The target was a cyclophilin-like domain-containing protein from the TACK group.

Target sequence: MNEYLWEEYILEIYGVGSLIIGFNRAEAFSLLNEIERLEYIDTYIIRRGDYVEIPLKIKKGGIGRPGVFERGDLLYNIPLNNLTIPLKKMEVAEASYSLVGKVIEGIEYLDRLGRVTKAVLKKRIK

Starting nanobody, numbered sequentially along the chain: DVQLQASGGGSVQAGGSLRLSCVASQNIDDRYLMGWYRQVPGSQRERVALIFLDGVYYAGSVEGRFTISRDNAKNSIYLQMNNLKPEDSAVYYCRAQLSGIYWGQGTQVTVSS

Here is the predicted structure of the unmutated complex.
Amino acid sequence: MNEYLWEEYILEIYGVGSLIIGFNRAEAFSLLNEIERLEYIDTYIIRRGDYVEIPLKIKKGGIGRPGVFERGDLLYNIPLNNLTIPLKKMEVAEASYSLVGKVIEGIEYLDRLGRVTKAVLKKRIK
Amino acid sequence: DVQLQASGGGSVQAGGSLRLSCVASQNIDDRYLMGWYRQVPGSQRERVALIFLDGVYYAGSVEGRFTISRDNAKNSIYLQMNNLKPEDSAVYYCRAQLSGIYWGQGTQVTVSS
Repeated sequence: MNEYLWEEYILEIYGVGSLIIGFNRAEAFSLLNEIERLEYIDTYIIRRGDYVEIPLKIKKGGIGRPGVFERGDLLYNIPLNNLTIPLKKMEVAEASYSLVGKVIEGIEYLDRLGRVTKAVLKKRIK
Repeated sequence: DVQLQASGGGSVQAGGSLRLSCVASQNIDDRYLMGWYRQVPGSQRERVALIFLDGVYYAGSVEGRFTISRDNAKNSIYLQMNNLKPEDSAVYYCRAQLSGIYWGQGTQVTVSS
């Protein structure tokens, strides 16, 4: 049986290190198809206090939910079309985010970033 | 803080089966990324299987032979290991992730040819 409901990606952070990111393919299907089509995405990590944003130029439909999100959750911001990673517990009253995965390794690299840092998002080989 | 208790390791002949269990000290729900890792002395700990929401991941070397499952009512995850090979011999650790990352103490699996 071949189970691919979960996909590993790398977020390479210029001059800092890399994160291992897991996407739940069921939640992130259209997003992952677009990332794979492009092979990689040059982007940035934008620090917003207790969370970071990673801009994407990729449409993704989905159903957001209000709730509590944890440090290292990988969120897709539906209105703004970006990935969002909380650096600490985050309560959200609006249904703007879809929980699409988690940061598996390297979350601590995000704690050390300045306001804007260059990054590359790409699929992890194997 | 989550404490994890892994069990179910042991010695088996190649081709045999084992089932690992990991019980968490408090309620785990679908927000937890749960998984099994393994380590041979002198090597890095390697991801074996992960479960998060309704998705699962398996390392290529175990795909089709191992099955991870989750029972939130019992605060447990399991690893059913079938058709075991000598290269599967390792200490197996369970891991839970919410905001923090928590590890169990490990359970030894030894597969003889």

All structures and binding outcomes described here were computed rather than measured.

The first step changed valine 56 to leucine in the binder's CDR2, and predicted binding stayed about the same. Val56 had only grazed target Glu3, Leu5 and Trp6. Leu56 formed backbone-to-backbone hydrogen bonds with target Tyr4 and Trp6, and binder Gly55 gained a backbone hydrogen bond to the same tryptophan. However, binder Asp54 lost its hydrogen bond to target Asn24, which may have offset these gains. The starting design remained the baseline.

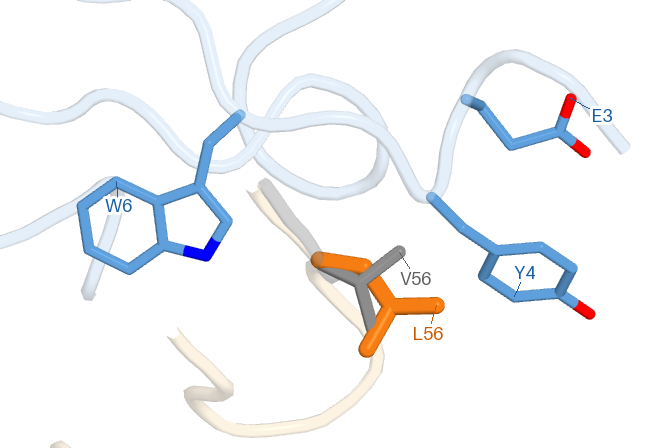
Valine 56 to leucine, with the old side chain in gray, the new one in orange, and target Glu3, Tyr4 and Trp6 in blue. Here and below, any dashes link polar atoms that lie close in one sampled model; a bond that most other predictions lack is treated as absent in the text.

Changing leucine 33 to phenylalanine in CDR1 gave a design predicted to bind far more weakly, and it was set aside. Leu33 had rested against target Trp6 and Lys102. The variant could not be placed reliably on the target, so its contacts were unknown, but the rigid ring was plausibly too large for that space.

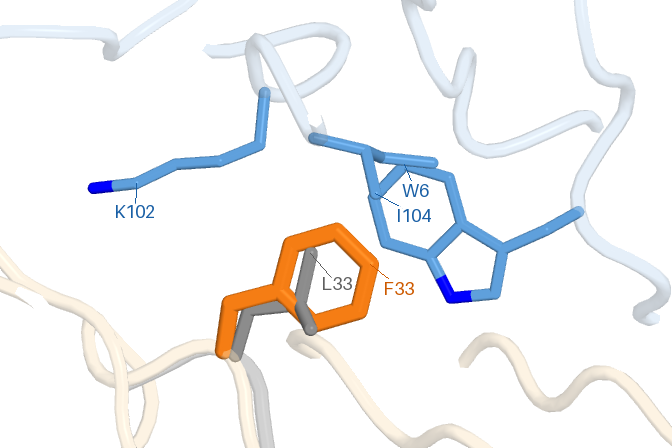
Leucine 33 to phenylalanine, beside target Trp6, Lys102 and Ile104.

In CDR3, leucine 98 to methionine made the nanobody bind more weakly in the prediction, so leucine stayed. Leu98 had lain against target Glu70, whereas no dependable binding arrangement emerged for the variant. A branched side chain may have suited this spot better than a flexible, unbranched one.

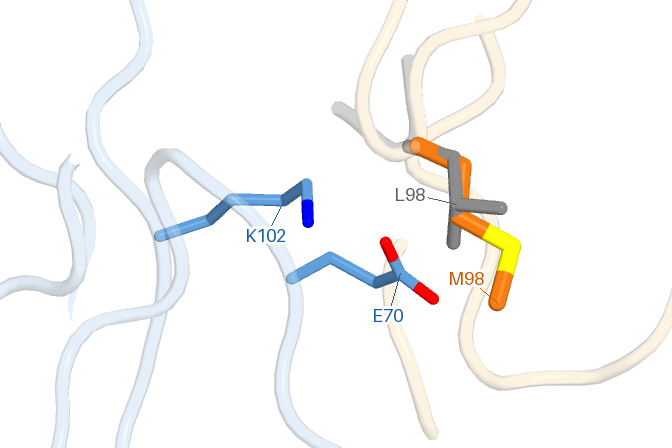
Leucine 98 to methionine, with target Glu70 and Lys102.

The next step changed serine 99 to aspartate in the same loop. This design was predicted to bind more weakly and was not kept. Ser99 had hydrogen-bonded to target Glu70 and the backbone of target Arg71. The variant's placement was uncertain, although repulsion between the new carboxylate and Glu70 could have contributed.

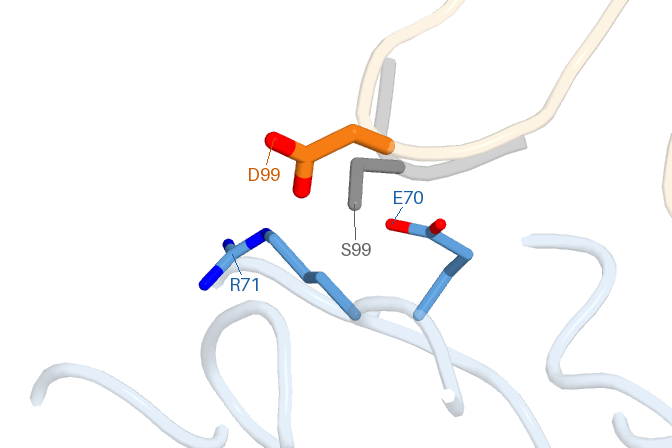
Serine 99 to aspartate, near target Glu70 and Arg71.

With the change of arginine 31 to methionine in CDR1, the nanobody was predicted to bind far more weakly, and the baseline stood. Arg31 had formed a salt bridge with target Glu70. Methionine offered neither arginine's charge nor its side-chain hydrogen-bond donors, but without a trustworthy model of the variant complex, the loss could not be assigned to that bridge.

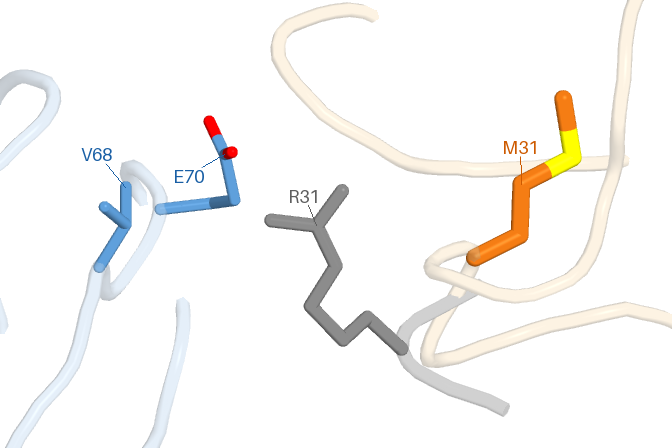
Arginine 31 to methionine, overlaid on the earlier design's pose, with target Val68 and Glu70.

Phenylalanine 52 to tryptophan, in CDR2, produced a design that was predicted to bind more tightly and became the baseline. Phe52 had packed against target Trp6, Gly101 and Lys102. Trp52 kept these contacts and also reached target Asn24 and Leu99. The larger ring probably covered this patch more completely, enough to outweigh the loss of packing between binder Gln97 and target Lys102.

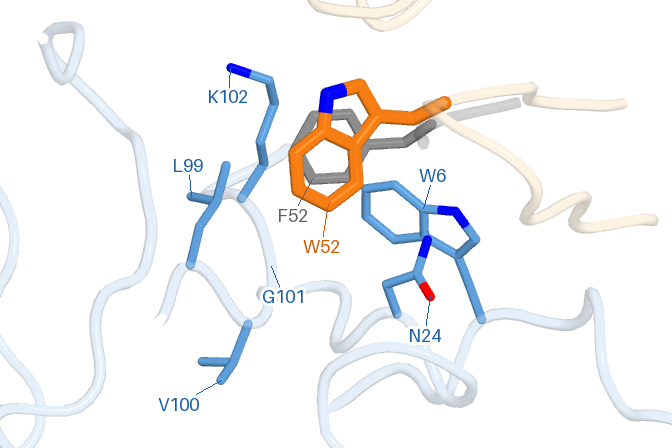
Phenylalanine 52 to tryptophan, among target Trp6, Asn24, Leu99, Val100, Gly101 and Lys102.

On this baseline, serine 99 to glycine gave a nanobody predicted to bind more tightly, and the change was carried forward. Serine's hydrogen bonds to target Glu70 and Arg71 disappeared, leaving glycine only brushing those residues. Binder Arg31 exchanged its salt bridge with Glu70 for a backbone hydrogen bond to target Lys102, while binder Arg47, in the framework, gained packing against target Ile104. Glycine's small size and backbone freedom may have let the nanobody settle more favorably against the target's strand.

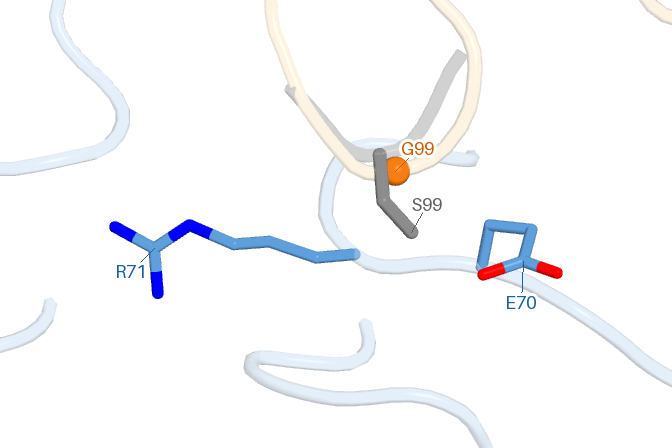
Serine 99 to glycine, with target Glu70 and Arg71.

Leucine 33 to valine left predicted binding essentially unchanged and was not adopted. Like leucine, valine packed against target Trp6 and Lys102, suggesting that a smaller aliphatic side chain could do the same job. Elsewhere, binder Tyr37 gained a hydrogen bond to target Glu105, while packing was lost between binder Arg47 and target Ile104 and between binder Tyr58 and target Tyr4.

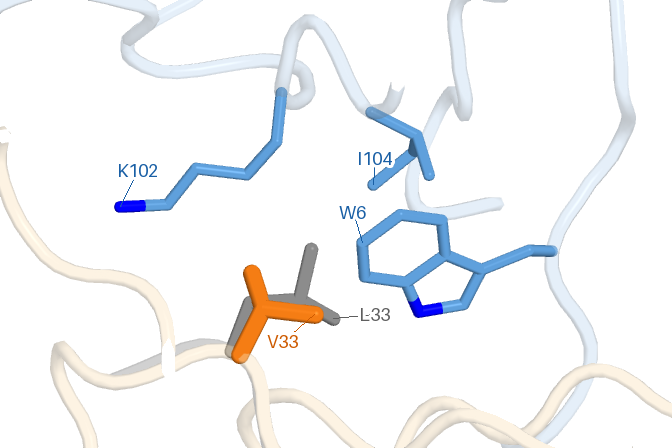
Leucine 33 to valine, beside target Trp6, Lys102 and Ile104.

The following step changed tryptophan 52 to phenylalanine, restoring the original residue, and the design was predicted to bind more weakly. In the baseline, Trp52 had contacted target Trp6, Asn24 and the stretch from Leu99 to Lys102. Phenylalanine retained most of this and made a backbone hydrogen bond to Asn24, but did not reach target Val100. The larger ring thus appeared to matter with Gly99 present too, and tryptophan was retained.

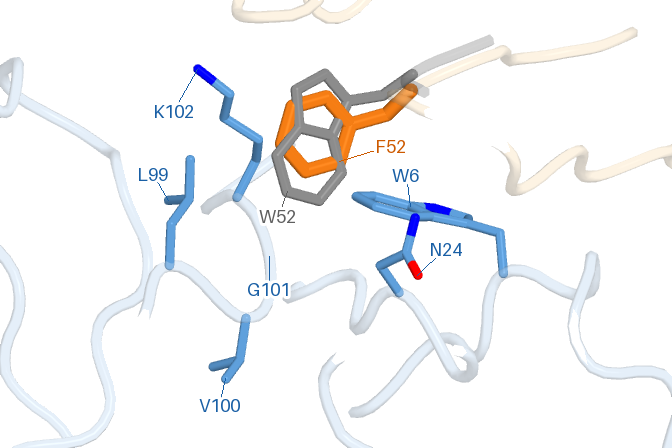
Tryptophan 52 to phenylalanine, among target Trp6, Asn24, Leu99, Val100, Gly101 and Lys102.

Leucine 98 to methionine was then tried on the baseline carrying Trp52 and Gly99. Again the variant was predicted to bind more weakly, and it was dropped. This time methionine could be seen lying against target Glu70 as leucine had, but binder Arg47 no longer packed against target Ile104. The local contacts did not explain the result, although the distant loss hinted at a small shift of the binder.

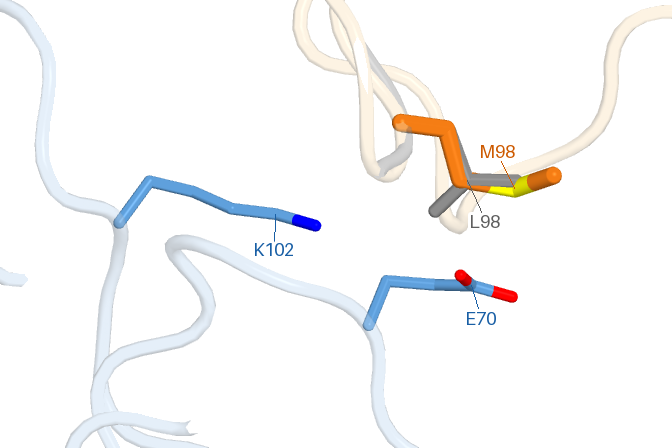
Leucine 98 to methionine, near target Glu70 and Lys102.

After the change of leucine 33 to glutamate, the design was predicted to bind far more weakly and was discarded. No credible pose was found to show what replaced leucine's packing against target Trp6 and Lys102. Although a nearby lysine might seem to invite an acid, burying a carboxylate against a tryptophan and the hydrocarbon part of a lysine was probably costly.

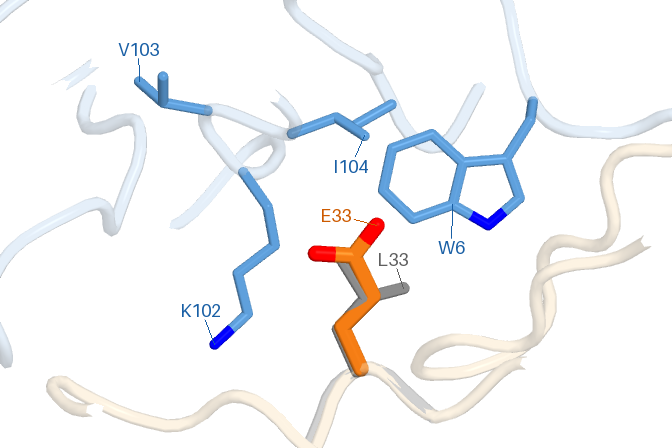
Leucine 33 to glutamate, overlaid on the earlier design's pose, with target Trp6, Lys102, Val103 and Ile104.

Valine 56 to isoleucine yielded a nanobody predicted to bind more tightly, which became the new baseline. Val56 had by now come to rest against target Tyr4, and isoleucine preserved that packing while adding a backbone-to-backbone hydrogen bond to the same residue. Isoleucine may have helped by adding bulk while keeping the beta branching that favors an extended backbone. Leucine, which lacks that branching, had brought no gain, though on a different baseline.

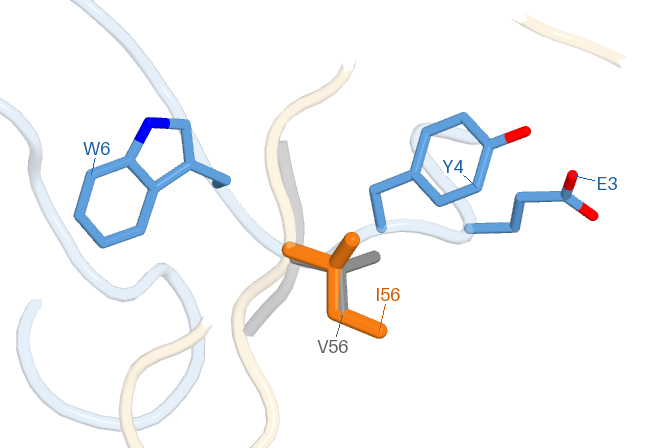
Valine 56 to isoleucine, with target Glu3, Tyr4 and Trp6.

Changing aspartate 54 to valine in CDR2 made the design bind far more weakly in the prediction, and aspartate was kept. Asp54 had packed against target Leu5 and hydrogen-bonded to target Asn24. Valine, whose side chain cannot form such a bond, made only glancing contact with these residues and target Ala26. Binder Ile56 also lost its packing against target Tyr4, and a gained contact between binder Leu33 and target Trp6 evidently did not compensate.

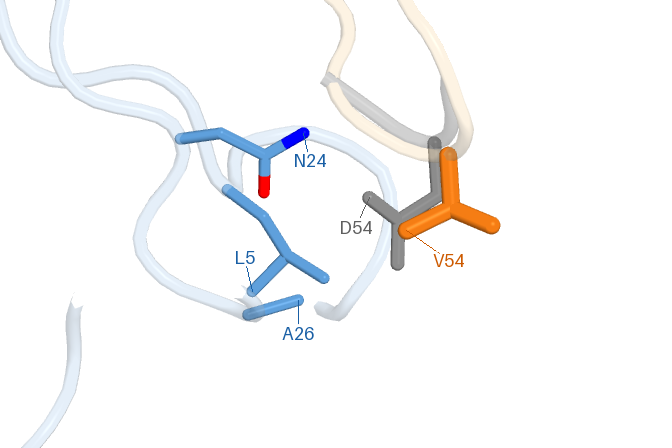
Aspartate 54 to valine, beside target Leu5, Asn24 and Ala26.

The design carrying leucine 98 to glutamine was predicted to bind more weakly and was not pursued. Glutamine still lay against target Glu70 and added a hydrogen bond to target Lys102. Further away, binder Leu33 and Ile56 gained contacts with target Trp6, and binder Asp54 shifted its packing from target Leu5 to Tyr4, while binder Ile56 and Tyr58 stopped packing against that tyrosine. The new hydrogen bond apparently did not repay this rearrangement or the loss of leucine's shape.

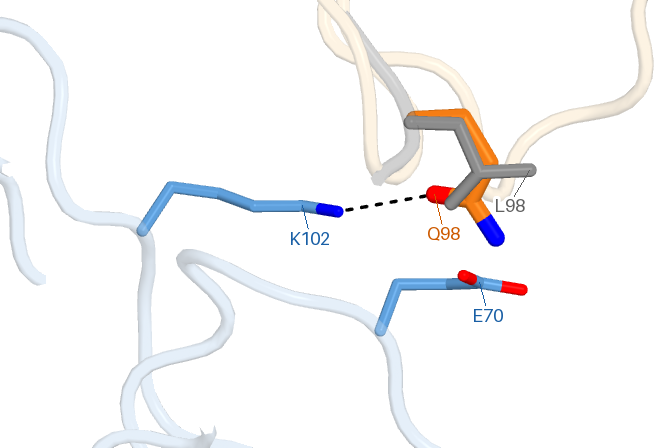
Leucine 98 to glutamine, with target Glu70 and Lys102.

Aspartate 54 to leucine gave a variant predicted to bind far more weakly, leaving the baseline as it was. In place of aspartate's contacts with target Leu5 and Asn24, leucine merely skimmed target Tyr4 and Asn24. That tyrosine also lost its packing with binder Ile56 and Tyr58 and its hydrogen bond with binder Glu63. As with valine, a nonpolar side chain here seemed to unsettle the neighboring interface.

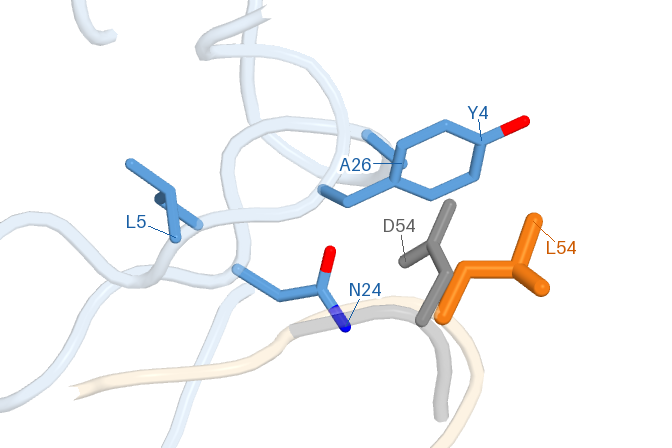
Aspartate 54 to leucine, near target Tyr4, Leu5, Asn24 and Ala26.

Another step in CDR2 changed tyrosine 57 to asparagine. The nanobody was predicted to bind far more weakly, and tyrosine stayed. Its ring had spanned target Trp6 and Glu8, whereas the shorter asparagine reached only Trp6. Binder Leu33 gained packing against that tryptophan, but binder Asp54 and Ile56 lost theirs against target Leu5 and Tyr4, respectively, and binder Tyr58 lost a backbone hydrogen bond to target Lys126. The ring probably helped to seat the surrounding loop.

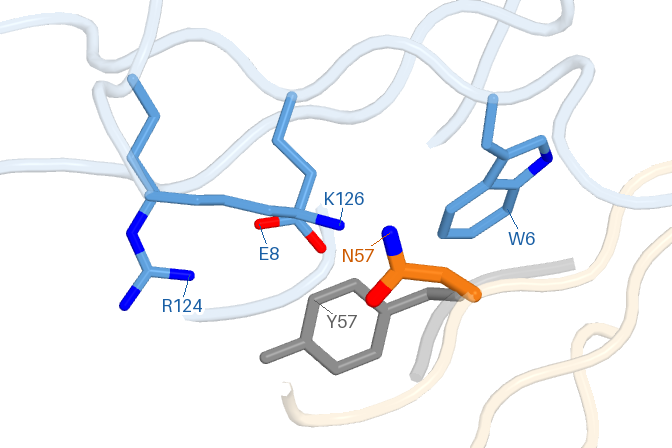
Tyrosine 57 to asparagine, with target Trp6, Glu8, Arg124 and Lys126.

With aspartate 54 to glutamine, the design was predicted to bind more weakly and was not retained. Glutamine leaned on target Tyr4 instead of Leu5 and did not reproduce the hydrogen bond to target Asn24. Binder Ile56 and Tyr58 lost their packing against Tyr4, and binder Glu63 its hydrogen bond, although binder Leu33 gained contact with target Trp6. The penalty was milder than for valine or leucine, suggesting that polarity helped but that aspartate's length or charge also mattered.

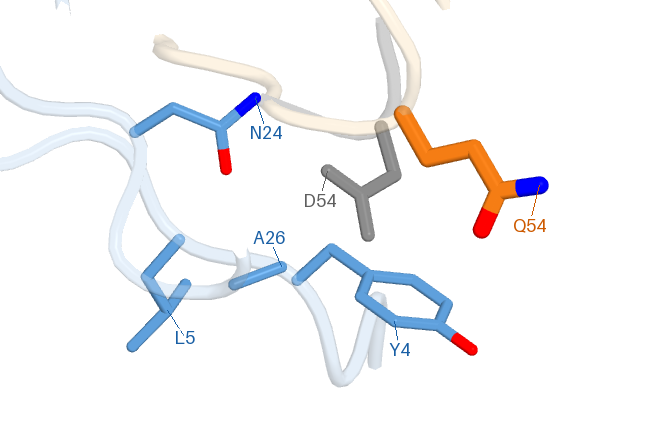
Aspartate 54 to glutamine, beside target Tyr4, Leu5, Asn24 and Ala26.

Glycine 99 to asparagine led to a design predicted to bind far more weakly, so glycine remained. Neither residue made more than marginal contact with target Glu70 and Arg71. However, binder Arg31 lost its backbone hydrogen bond to target Lys102, while binder Leu33 gained packing against target Trp6. Together with the results for serine and aspartate, this suggested that the position acted through loop conformation more than direct contact.

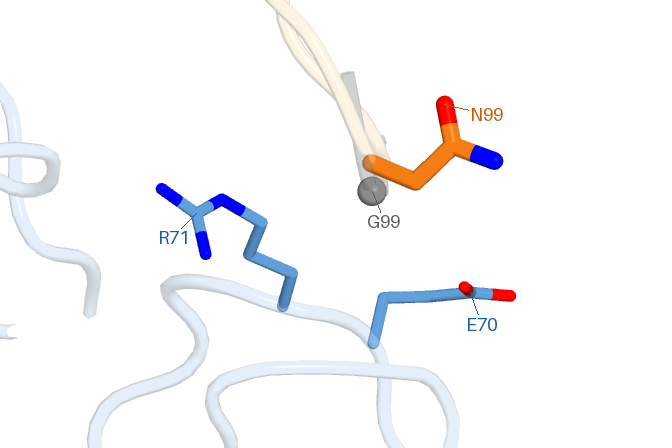
Glycine 99 to asparagine, with target Glu70 and Arg71.

The best design overall combined phenylalanine 52 to tryptophan, valine 56 to isoleucine and serine 99 to glycine. It was predicted to bind far more tightly than the starting nanobody, and its interface was modelled with confidence.

Final sequence: DVQLQASGGGSVQAGGSLRLSCVASQNIDDRYLMGWYRQVPGSQRERVALIWLDGIYYAGSVEGRFTISRDNAKNSIYLQMNNLKPEDSAVYYCRAQLGGIYWGQGTQVTVSS

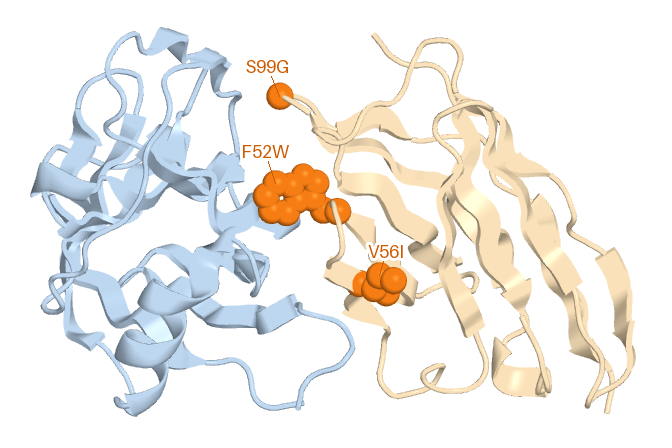
The whole final complex, with the target in pale blue, the binder in pale orange and the side chains that differ from the start as orange spheres.

Taken together, the predictions favored a binder whose CDR2 covered target Trp6 and its surroundings. They preferred a large aromatic side chain at binder position 52, where tryptophan reached along the target strand from Leu99 to Lys102, and tyrosine at 57, lying across target Trp6 and Glu8. Binder position 54 was best served by aspartate, hydrogen-bonded to target Asn24, and 56 by isoleucine, against target Tyr4. Outside CDR2, the favored binder residues were arginine at 31, leucine or valine at 33, leucine at 98 and glycine at 99.

Other binder residues supported the modelled interface but were never varied. Arg47 formed salt bridges with target Glu8 and Glu105, Leu50 and Leu53 packed against target Ile104 and Glu27, respectively, and Tyr58 and Glu63 engaged target Tyr4 and Lys126. Binder Arg95 and Gln97 hydrogen-bonded to the target backbone at Ile104 and Val103.

The predictions argued against an aromatic ring or an acid at binder position 33, nonpolar or longer side chains at 54, a small polar residue at 57, methionine at 31, flexible unbranched replacements at 98, and polar side chains at 99. They did not reliably reward an added hydrogen bond, particularly when it came at the expense of packing elsewhere on this surface.